The target is TsaE, a tRNA threonylcarbamoyladenosine biosynthesis protein from Clostridiales Family XVII. Incertae Sedis.

Target sequence: MTTFRVDLTIASLDQLRRFAQRLAPLLTTGGVVLLDGPLGVGKTTLAKEIGRAIGVDGGMSSPTFDLLHVHETASLRIYHVDGYRLDDAREWDVLDLPAPGEADTLVLAEWGAALKPLYPDRLEIRLERDGEIRRAILTGHGDYWAHRLSMWAEGGQHGI

Starting minibinder: NMDIINFMTEFMEKAKTLEEYKKFMKENEEEFKEKFGPSSYEVAMEFDEEDFEQFKKFVEKNQ

Predicted structure:
């Protein structure tokens, strides 16, 4: 399976916001994005900043007692899922998530390891703590995401 | 759409370790690939310890 990897440093909340802004053009064509990393590392904060950057007015709220929040922009239907709150793996059945490749949809899942075999072509963003700094490890899985991520990384190298 | 998760849940219930999970997946490779495709099987076999523990958590309701 084709993959491409980019490692970045995020040293502040301001840099996290800028990271989300840089991601927006990568994500506005839709797809599946898994946010990974330990509890409290900032996955939910990143999801909220992504939502703001792609045009979800007021950002994305965390699912509280709901497992799934559906948001819409002018061009995307966004499925924000927090797998940490699921009590049973079979509860994924009731979420009615988009089929692989469904047009104009974005799945953004925290704690979504169970979804990986359902979406082989996906973007993974792992946040890790490194002292006071976070590392963001982006991995594009499959031909589509590996190519898109590689092009996105080249754009950043040219001073975007 | 979630049939793949239901299929895998049976193995996750039985497996005590990542190695046992992968053994069950290998024993059922042909059926899995026929139902869900070779790419999905490859991904399921590439689970690391963290992937296994996340999925196991949902099966065992250890939250």
């Amino acid at each position: 399976m084709t993959t491409f990897r980019v490692d970045l440093t995020i040293a502040s909340l301001d840099q996290l916001r800028r990271f989300a802004q840089r991601l927006a053009p990568l994500l506005t064509t839709g797809g599946v994005v898994l946010l990974d990393g330990p509890l409290g590392v900032g996955k939910t904060t990143l999801a909220k900043e992504i939502g703001r950057a792609i045009g979800v007015d007021g950002g994305m709220s965390s699912p509280t007692f709901d497992l799934l929040h559906v948001h819409e922009t002018a061009s995307l239907r966004i499925y924000h899922v927090d797998g940490y709150r699921l009590d049973d793996a079979r509860e994924w059945d009731v979420l009615d998530l988009p089929a692989p490749g469904e047009a104009d949809t974005l799945v953004l899942a925290e704690w979504g390891a169970a979804l990986k075999p359902l979406y082989p072509d996906r973007l993974e963003i792992r946040l890790e703590r490194d002292g006071e700094i976070r590392r963001a490890i982006l991995t594009g899985h499959g031909d589509y995401w590996a190519h898109r991520l590689s092009m996105w990384a080249e754009g950043g190298q040219h001073g975007i | 759409n979630m049939d793949i998760i239901n299929f895998m849940t049976e193995f996750m219930e039985k497996a005590k370790t990542l190695e046992e999970y992968k053994k069950f997946m290998k024993e059922n490779e042909e059926e899995f690939k026929e139902k869900f495709g070779p790419s999905s099987y490859e991904v399921a076999m590439e689970f690391d310890e963290e992937d296994f523990e996340q999925f196991k958590k949902f099966v065992e309701k250890n939250q």

All structures and binding effects described here are computed, not measured.

## Mutant 1: Ile5→Ala

Ile5, in the binder's first helix, rests against target residues Ala89 and Trp92. Shortening it to alanine makes predicted affinity decrease sharply, and the model can no longer place the binder reliably. A lone methyl group probably cannot fill the hydrophobic space beside the tryptophan. The starting design remains the current lead.

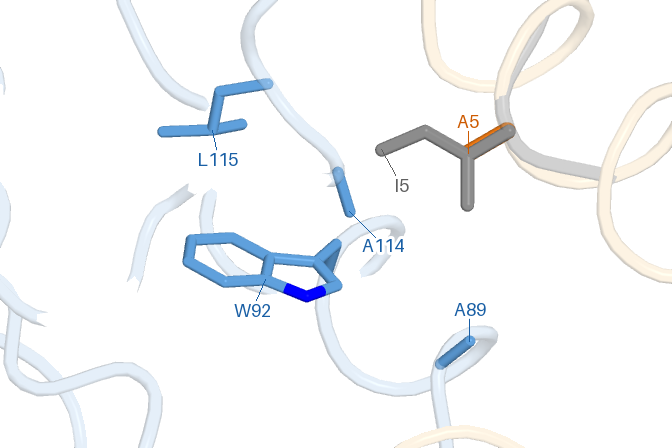
Ile5→Ala laid onto the earlier pose, with the old side chain gray, the new one orange, and target residues Ala89, Trp92, Ala114 and Leu115 blue. These views use one predicted model apiece and draw its polar contacts as dashes; only those that persist from model to model count as bonds in the text.

## Mutant 2: Glu46→Arg

This mutation reverses a charge in binder helix 3, where Glu46 has no lasting contact with the target. Computed binding holds level. The arginine only grazes target Met1, while binder Asp51 loses touch with target Ala113. Charge here seems to matter little, and the mutation is not kept.

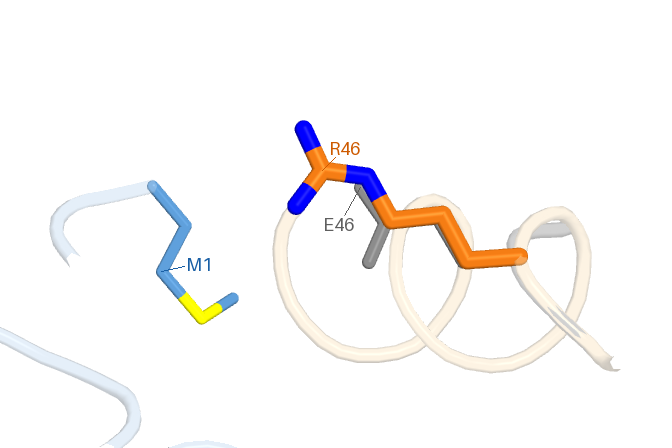
Glu46→Arg beside target Met1.

## Mutant 3: Ala44→Val

Ala44, also in helix 3, lies against the ring of target Pro117. With valine, the design is less likely to bind, by the model, and its pose becomes uncertain. The fit against the rigid proline may leave no room for a branched side chain, so alanine stays.

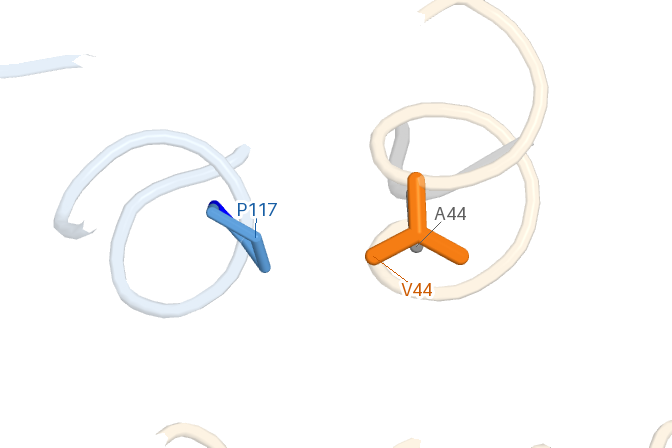
Ala44→Val next to target Pro117.

## Mutant 4: Ile4→Leu

In binder helix 1, Ile4 covers target Pro117 and Leu118. Swapping it for its isomer leaves predicted affinity about the same. Leucine reaches both residues, though binder Asp51 again slips off target Ala113. This patch appears to accept either hydrophobic shape, and the current lead keeps Ile4.

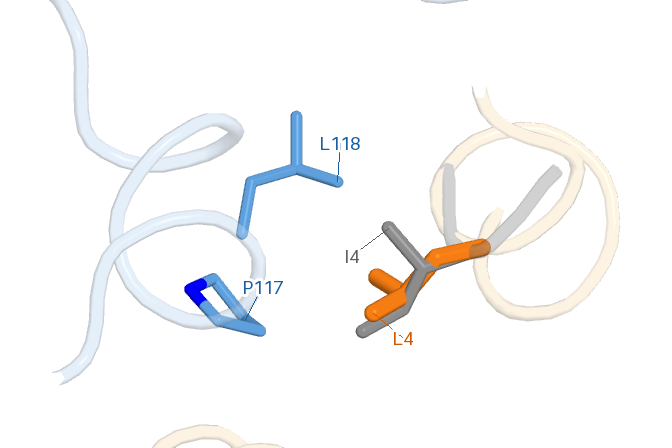
Ile4→Leu with target Pro117 and Leu118.

## Mutant 5: Ser39→Asp

Ser39, early in binder helix 3, touches target Pro120. Computed binding goes up with aspartate, and this mutant becomes the current lead. Asp39 keeps the proline contact and also reaches target Met1. The wider contact may explain the gain, and a negative charge near the start of a helix can also stabilize the binder itself.

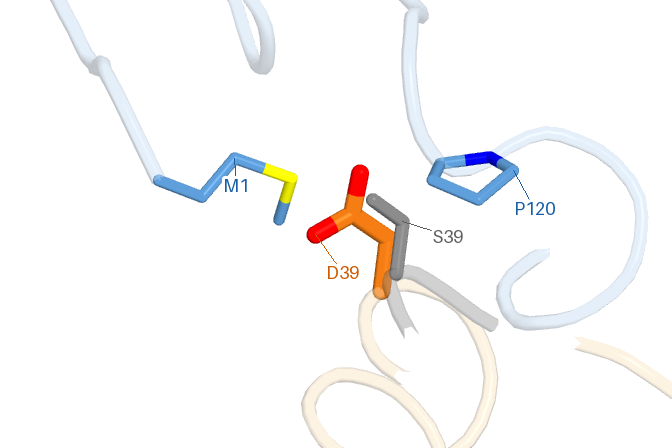
Ser39→Asp with target Met1 and Pro120.

## Mutant 6: Glu42→Met

One turn further along, binder Glu42 leans on target Met1. Predicted affinity decreases when methionine replaces it, so the mutation is dropped. The new residue still meets target Met1, and binder Lys61 even gains contact with target Asp87. The contacts offer no clear explanation for the decline.

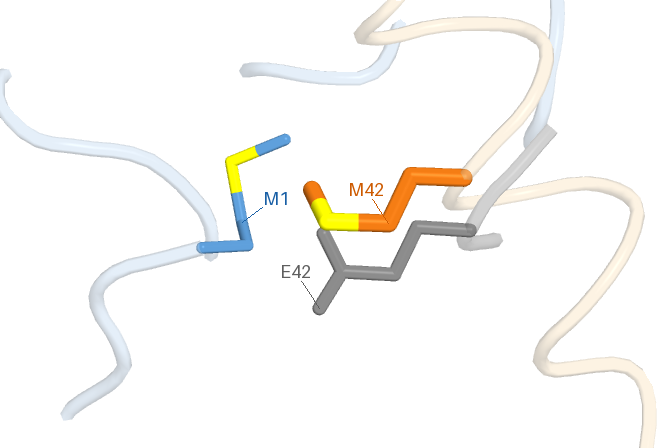
Glu42→Met beside target Met1.

## Mutant 7: Lys61→Thr

Near the end of binder helix 4, Lys61 brushes target Tyr84, Leu86 and Asp87. The threonine mutant is about as likely to bind, by the model. It retains only a faint contact with Asp87, suggesting that the lysine contributes little at this stage. The current lead is unchanged.

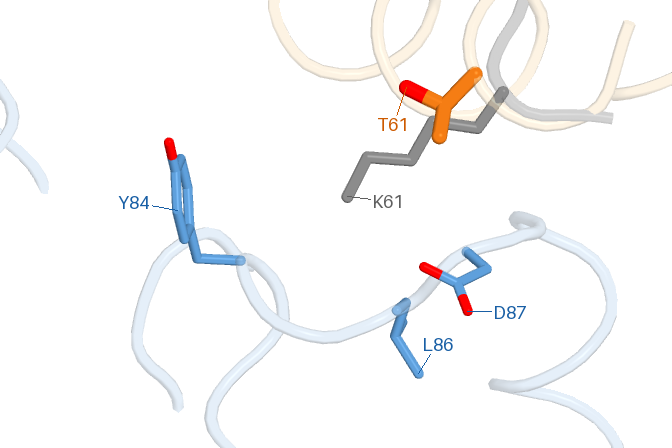
Lys61→Thr near target Tyr84, Leu86 and Asp87.

## Mutant 8: Met8→Phe + Phe47→Met

Binder Met8, in helix 1, and Phe47, in the loop after helix 3, both press against target Pro117. When they trade identities, computed binding goes down steeply and no dependable pose emerges. Although the composition is the same, the shape around the proline probably is not. Either mutation could be responsible, and neither is kept.

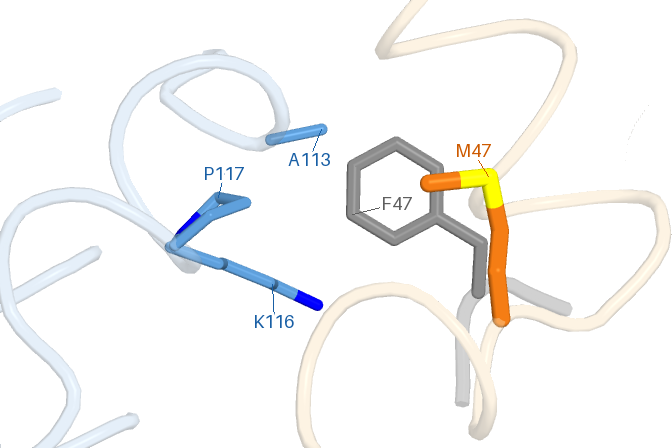
Phe47→Met laid onto the earlier pose, with target Ala113, Lys116 and Pro117.

## Mutant 9: Asn6→Arg + Glu50→Met + Gln54→Met

Binder Asn6 lightly touches target Ala89 and Asp93. In helix 4, Glu50 forms a salt bridge with target Arg126 while lying near the similarly charged Asp36. Binder Gln54 rests on target Trp111 and Ala113 and hydrogen-bonds to the backbone of Gly112 and Ala113.

Predicted affinity decreases, the binder's placement becomes unreliable, and all three mutations are discarded. Methionine cannot reproduce those polar bonds, which is a plausible cause, but the individual effects cannot be separated.

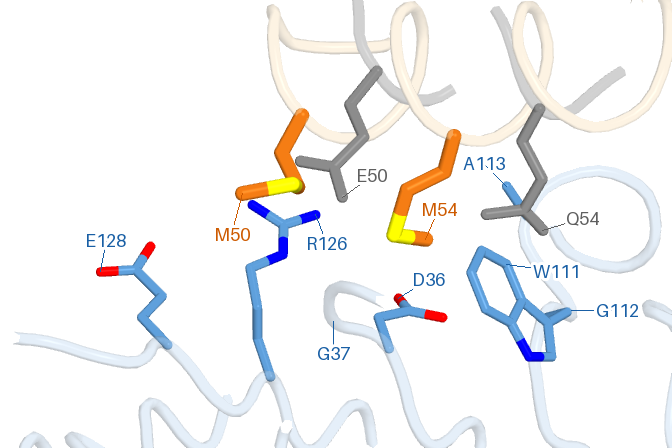
Gln54→Met + Glu50→Met near target Asp36, Trp111, Gly112, Ala113 and Arg126.

## Mutant 10: Phe55→Val + Asn62→Gly

In binder helix 4, Phe55 contacts target Ala114, while Asn62 hydrogen-bonds to the backbone of target Asp87 and touches Asp88. The double mutant is more likely to bind, by the model, and takes over as the current lead.

Val55 meets both Ala113 and Ala114 of the target. Gly62 only skims the two aspartates, but binder Lys61 now rests on Asp87. Smaller side chains may let the helix settle more snugly, though neither mutation can be credited alone.

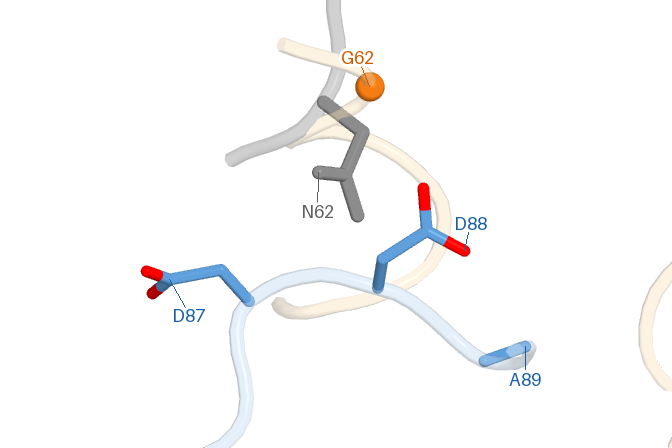
Asn62→Gly with target Asp87, Asp88 and Ala89.

## Mutant 11: Val43→Ile + Asp51→Thr

Binder Val43 nestles among target Met1, Lys116, Pro117 and Pro120. Binder Asp51 touches target Ala113 and forms a salt bridge with Lys116. Together the mutations cause a large decrease in predicted affinity, leaving the pose unresolved, and are rejected. Isoleucine may crowd an enclosed site, and threonine has no charge to pair with the lysine. Either or both could account for the loss.

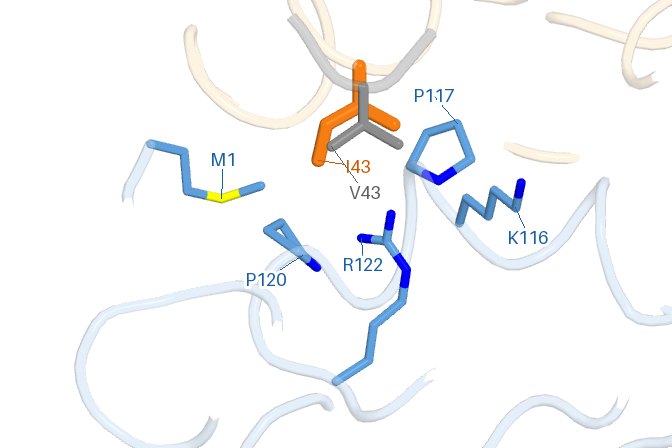
Val43→Ile among target Met1, Lys116, Pro117, Pro120 and Arg122.

## Mutant 12: Asn6→Glu

Asn6, in binder helix 1, makes only glancing contact with target Asp93. With glutamate, computed binding shows no real change. Glu6 lies more firmly against Asp93 but brings two negative charges together, so added contact and repulsion may cancel. Asparagine is retained.

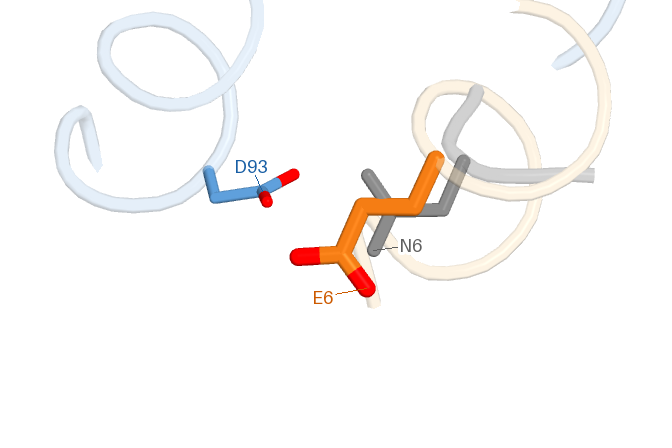
Asn6→Glu beside target Asp93.

## Mutant 13: Glu42→Trp + Glu50→Met

In the current lead, binder Glu42 hydrogen-bonds to the backbone of target Met1, and Glu50 pairs with target Arg126 near Asp36. This mutant is far less likely to bind, by the model, and is set aside.

Trp42 finds no stable partner, and Met50 touches target Gly37 and Arg126 without the charge pairing. Binder Asp48 picks up a salt bridge to Arg126, and Phe58 and Lys61 gain contacts with target Gly83 and Leu86, respectively. These evidently do not compensate. Losing the glutamates' polar bonds may be the cause, though the share of each is unknown.

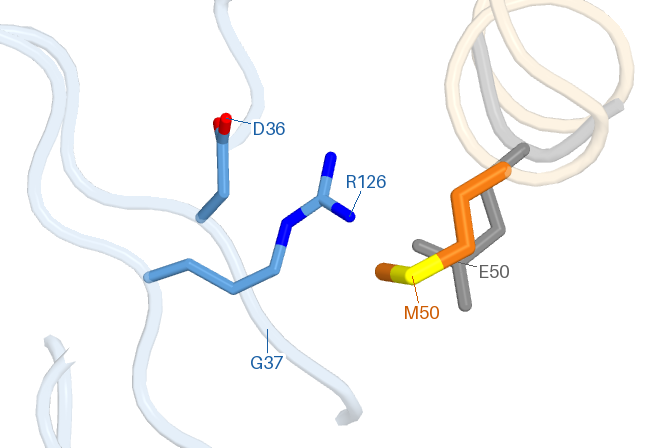
Glu50→Met with target Asp36, Gly37 and Arg126.

## Mutant 14: Phe58→Leu

Phe58, in binder helix 4, contacts target Asp88, Ala89, Trp92 and Ala114. Leucine makes predicted affinity increase, giving a new current lead. Leu58 gives up Trp92 and Ala114 and lies along the target stretch from Leu86 to Ala89, while binder Lys61 gains a hydrogen bond to the Leu86 backbone. The smaller side chain probably lets the helix fit this loop better.

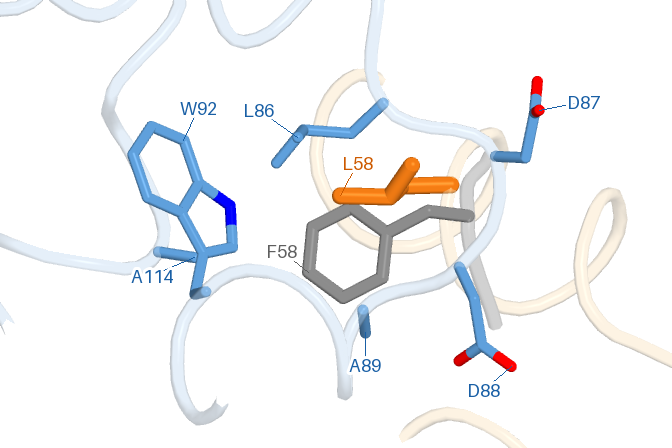
Phe58→Leu with target Leu86, Asp87, Asp88, Ala89, Trp92 and Ala114.

## Mutant 15: Ile4→Leu + Pro38→Gln + Lys61→Arg

Binder Ile4 covers target Pro117 and Leu118, whereas Pro38, in helix 3, has no persistent contact. Binder Lys61 now has both its bond to the target Leu86 backbone and a salt bridge with Asp87. Computed binding stays about level, so the current lead stands.

Arg61 trades the salt bridge for an added hydrogen bond to the target Tyr84 backbone. Leu4 keeps only Pro117, and Gln38 stays clear of the target. Elsewhere, binder Met8 shifts from target Pro117 to Ala114, Glu42 loses its bond to target Met1, and Leu58 leaves target Asp87. Gains and losses may simply balance.

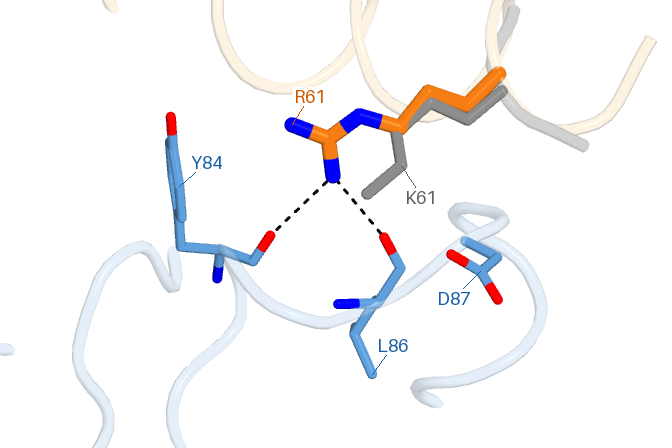
Lys61→Arg with target Tyr84, Leu86 and Asp87.

## Mutant 16: Ile4→Leu + Asn6→Glu + Lys61→Arg

Binder Ile4 and Lys61 start with the same contacts as before, and Asn6 grazes target Arg90 and Asp93. Predicted affinity is essentially unchanged, and nothing is carried forward.

Leu4 holds target Pro117 and Leu118, and Glu6 sits near the negative charge of target Asp93. Arg61 again bonds to the target backbone at Tyr84 and Leu86 without a salt bridge, while binder Leu58 loses target Asp87. As in earlier mutants, these substitutions seem tolerated without adding anything.

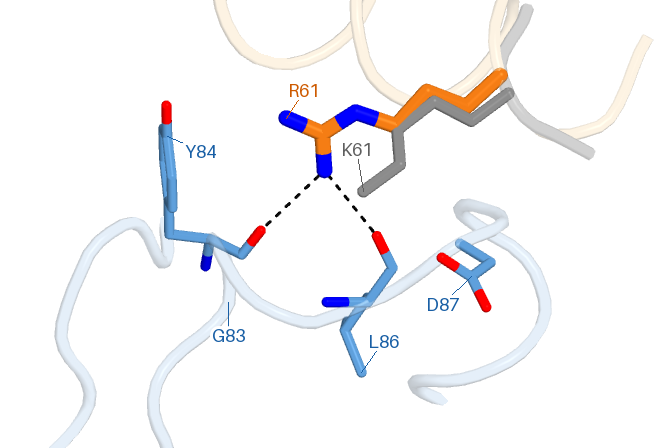
Lys61→Arg with target Gly83, Tyr84, Leu86 and Asp87.

## Mutant 17: Asn1→Tyr + Gln54→Tyr

Asn1, at the binder's tip, just reaches target Leu118. Binder Gln54 lies against target Trp111 and Ala113, bonded to the backbone of Gly112 and Ala113. With both tyrosines, computed binding goes down drastically and the model settles on no convincing pose. The mutant is rejected. Position 54 is the likelier culprit, since a bulky ring would struggle to mimic glutamine's hydrogen bonds, but it is never changed alone.

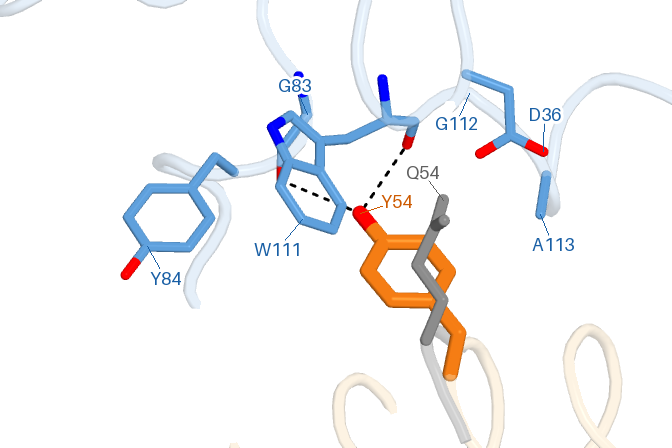
Gln54→Tyr near target Tyr84, Trp111, Gly112 and Ala113.

## Mutant 18: Asn1→Ser + Asp3→Ser + Pro38→Gln

Binder Asn1 skims target Leu118, while Asp3, in the same opening loop, and Pro38 have no regular target partners. Predicted affinity increases, and all three mutations enter the current lead.

Ser3 hydrogen-bonds to target Asp93, whereas Ser1 and Gln38 make no lasting contact. Binder Ile5 gains target Asp93 and Ala114, while Met2 leaves Asp93 and Glu42 loses its bond to target Met1. Replacing a negative charge with a hydrogen-bond donor near Asp93 is a plausible reason for the gain, although no mutant isolates it.

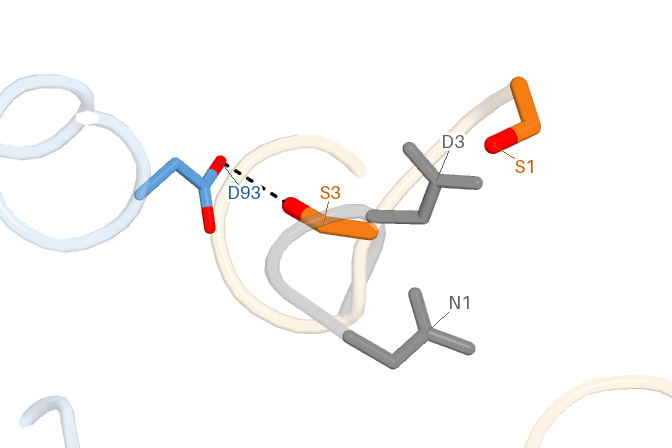
Asn1→Ser + Asp3→Ser near target Asp93, with the old binder laid onto the new pose.

## What the predictions favor

Mutant 18 is the best design overall, with a confidently modelled interface and much higher predicted affinity than the start. It carries Asn1→Ser + Asp3→Ser + Pro38→Gln + Ser39→Asp + Phe55→Val + Phe58→Leu + Asn62→Gly.

Final sequence: SMSIINFMTEFMEKAKTLEEYKKFMKENEEEFKEKFGQDSYEVAMEFDEEDFEQVKKLVEKGQ

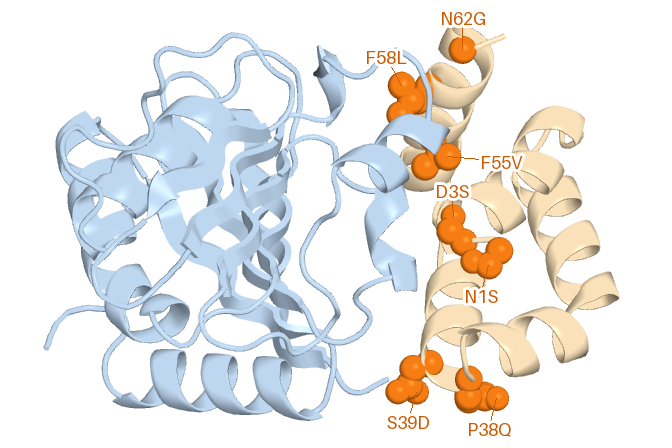
The final complex, with the target pale blue, the binder pale orange and the side chains that differ from the start as orange spheres.

The predictions favor a close hydrophobic fit around target Pro117, supplied by binder Ile4 (or leucine), Met8, Val43, Ala44 and Phe47, with a substantial side chain such as Ile5 against target Trp92. Along helix 4, they favor moderately sized aliphatic residues: Val55, introduced together with Gly62, against target Ala113 and Ala114, and Leu58 against the target's Leu86 to Ala89.

Polar binder residues complete the modelled interface. Asp51 pairs with target Lys116, Glu50 with Arg126 and Glu13 with Arg90, while Gln54 and Ser40 bond to the target backbone and Ser3 to Asp93. Aspartate is preferred to serine at position 39, beside target Met1 and Pro120. Binder positions 6, 46 and 61 appear more forgiving.

The predictions argue against shrinking binder Ile5, enlarging Ala44, reshuffling the side chains around target Pro117, or making Glu42 hydrophobic. They also discourage giving up the polar groups at binder positions 50, 51 and 54, though that evidence comes only from combined mutations.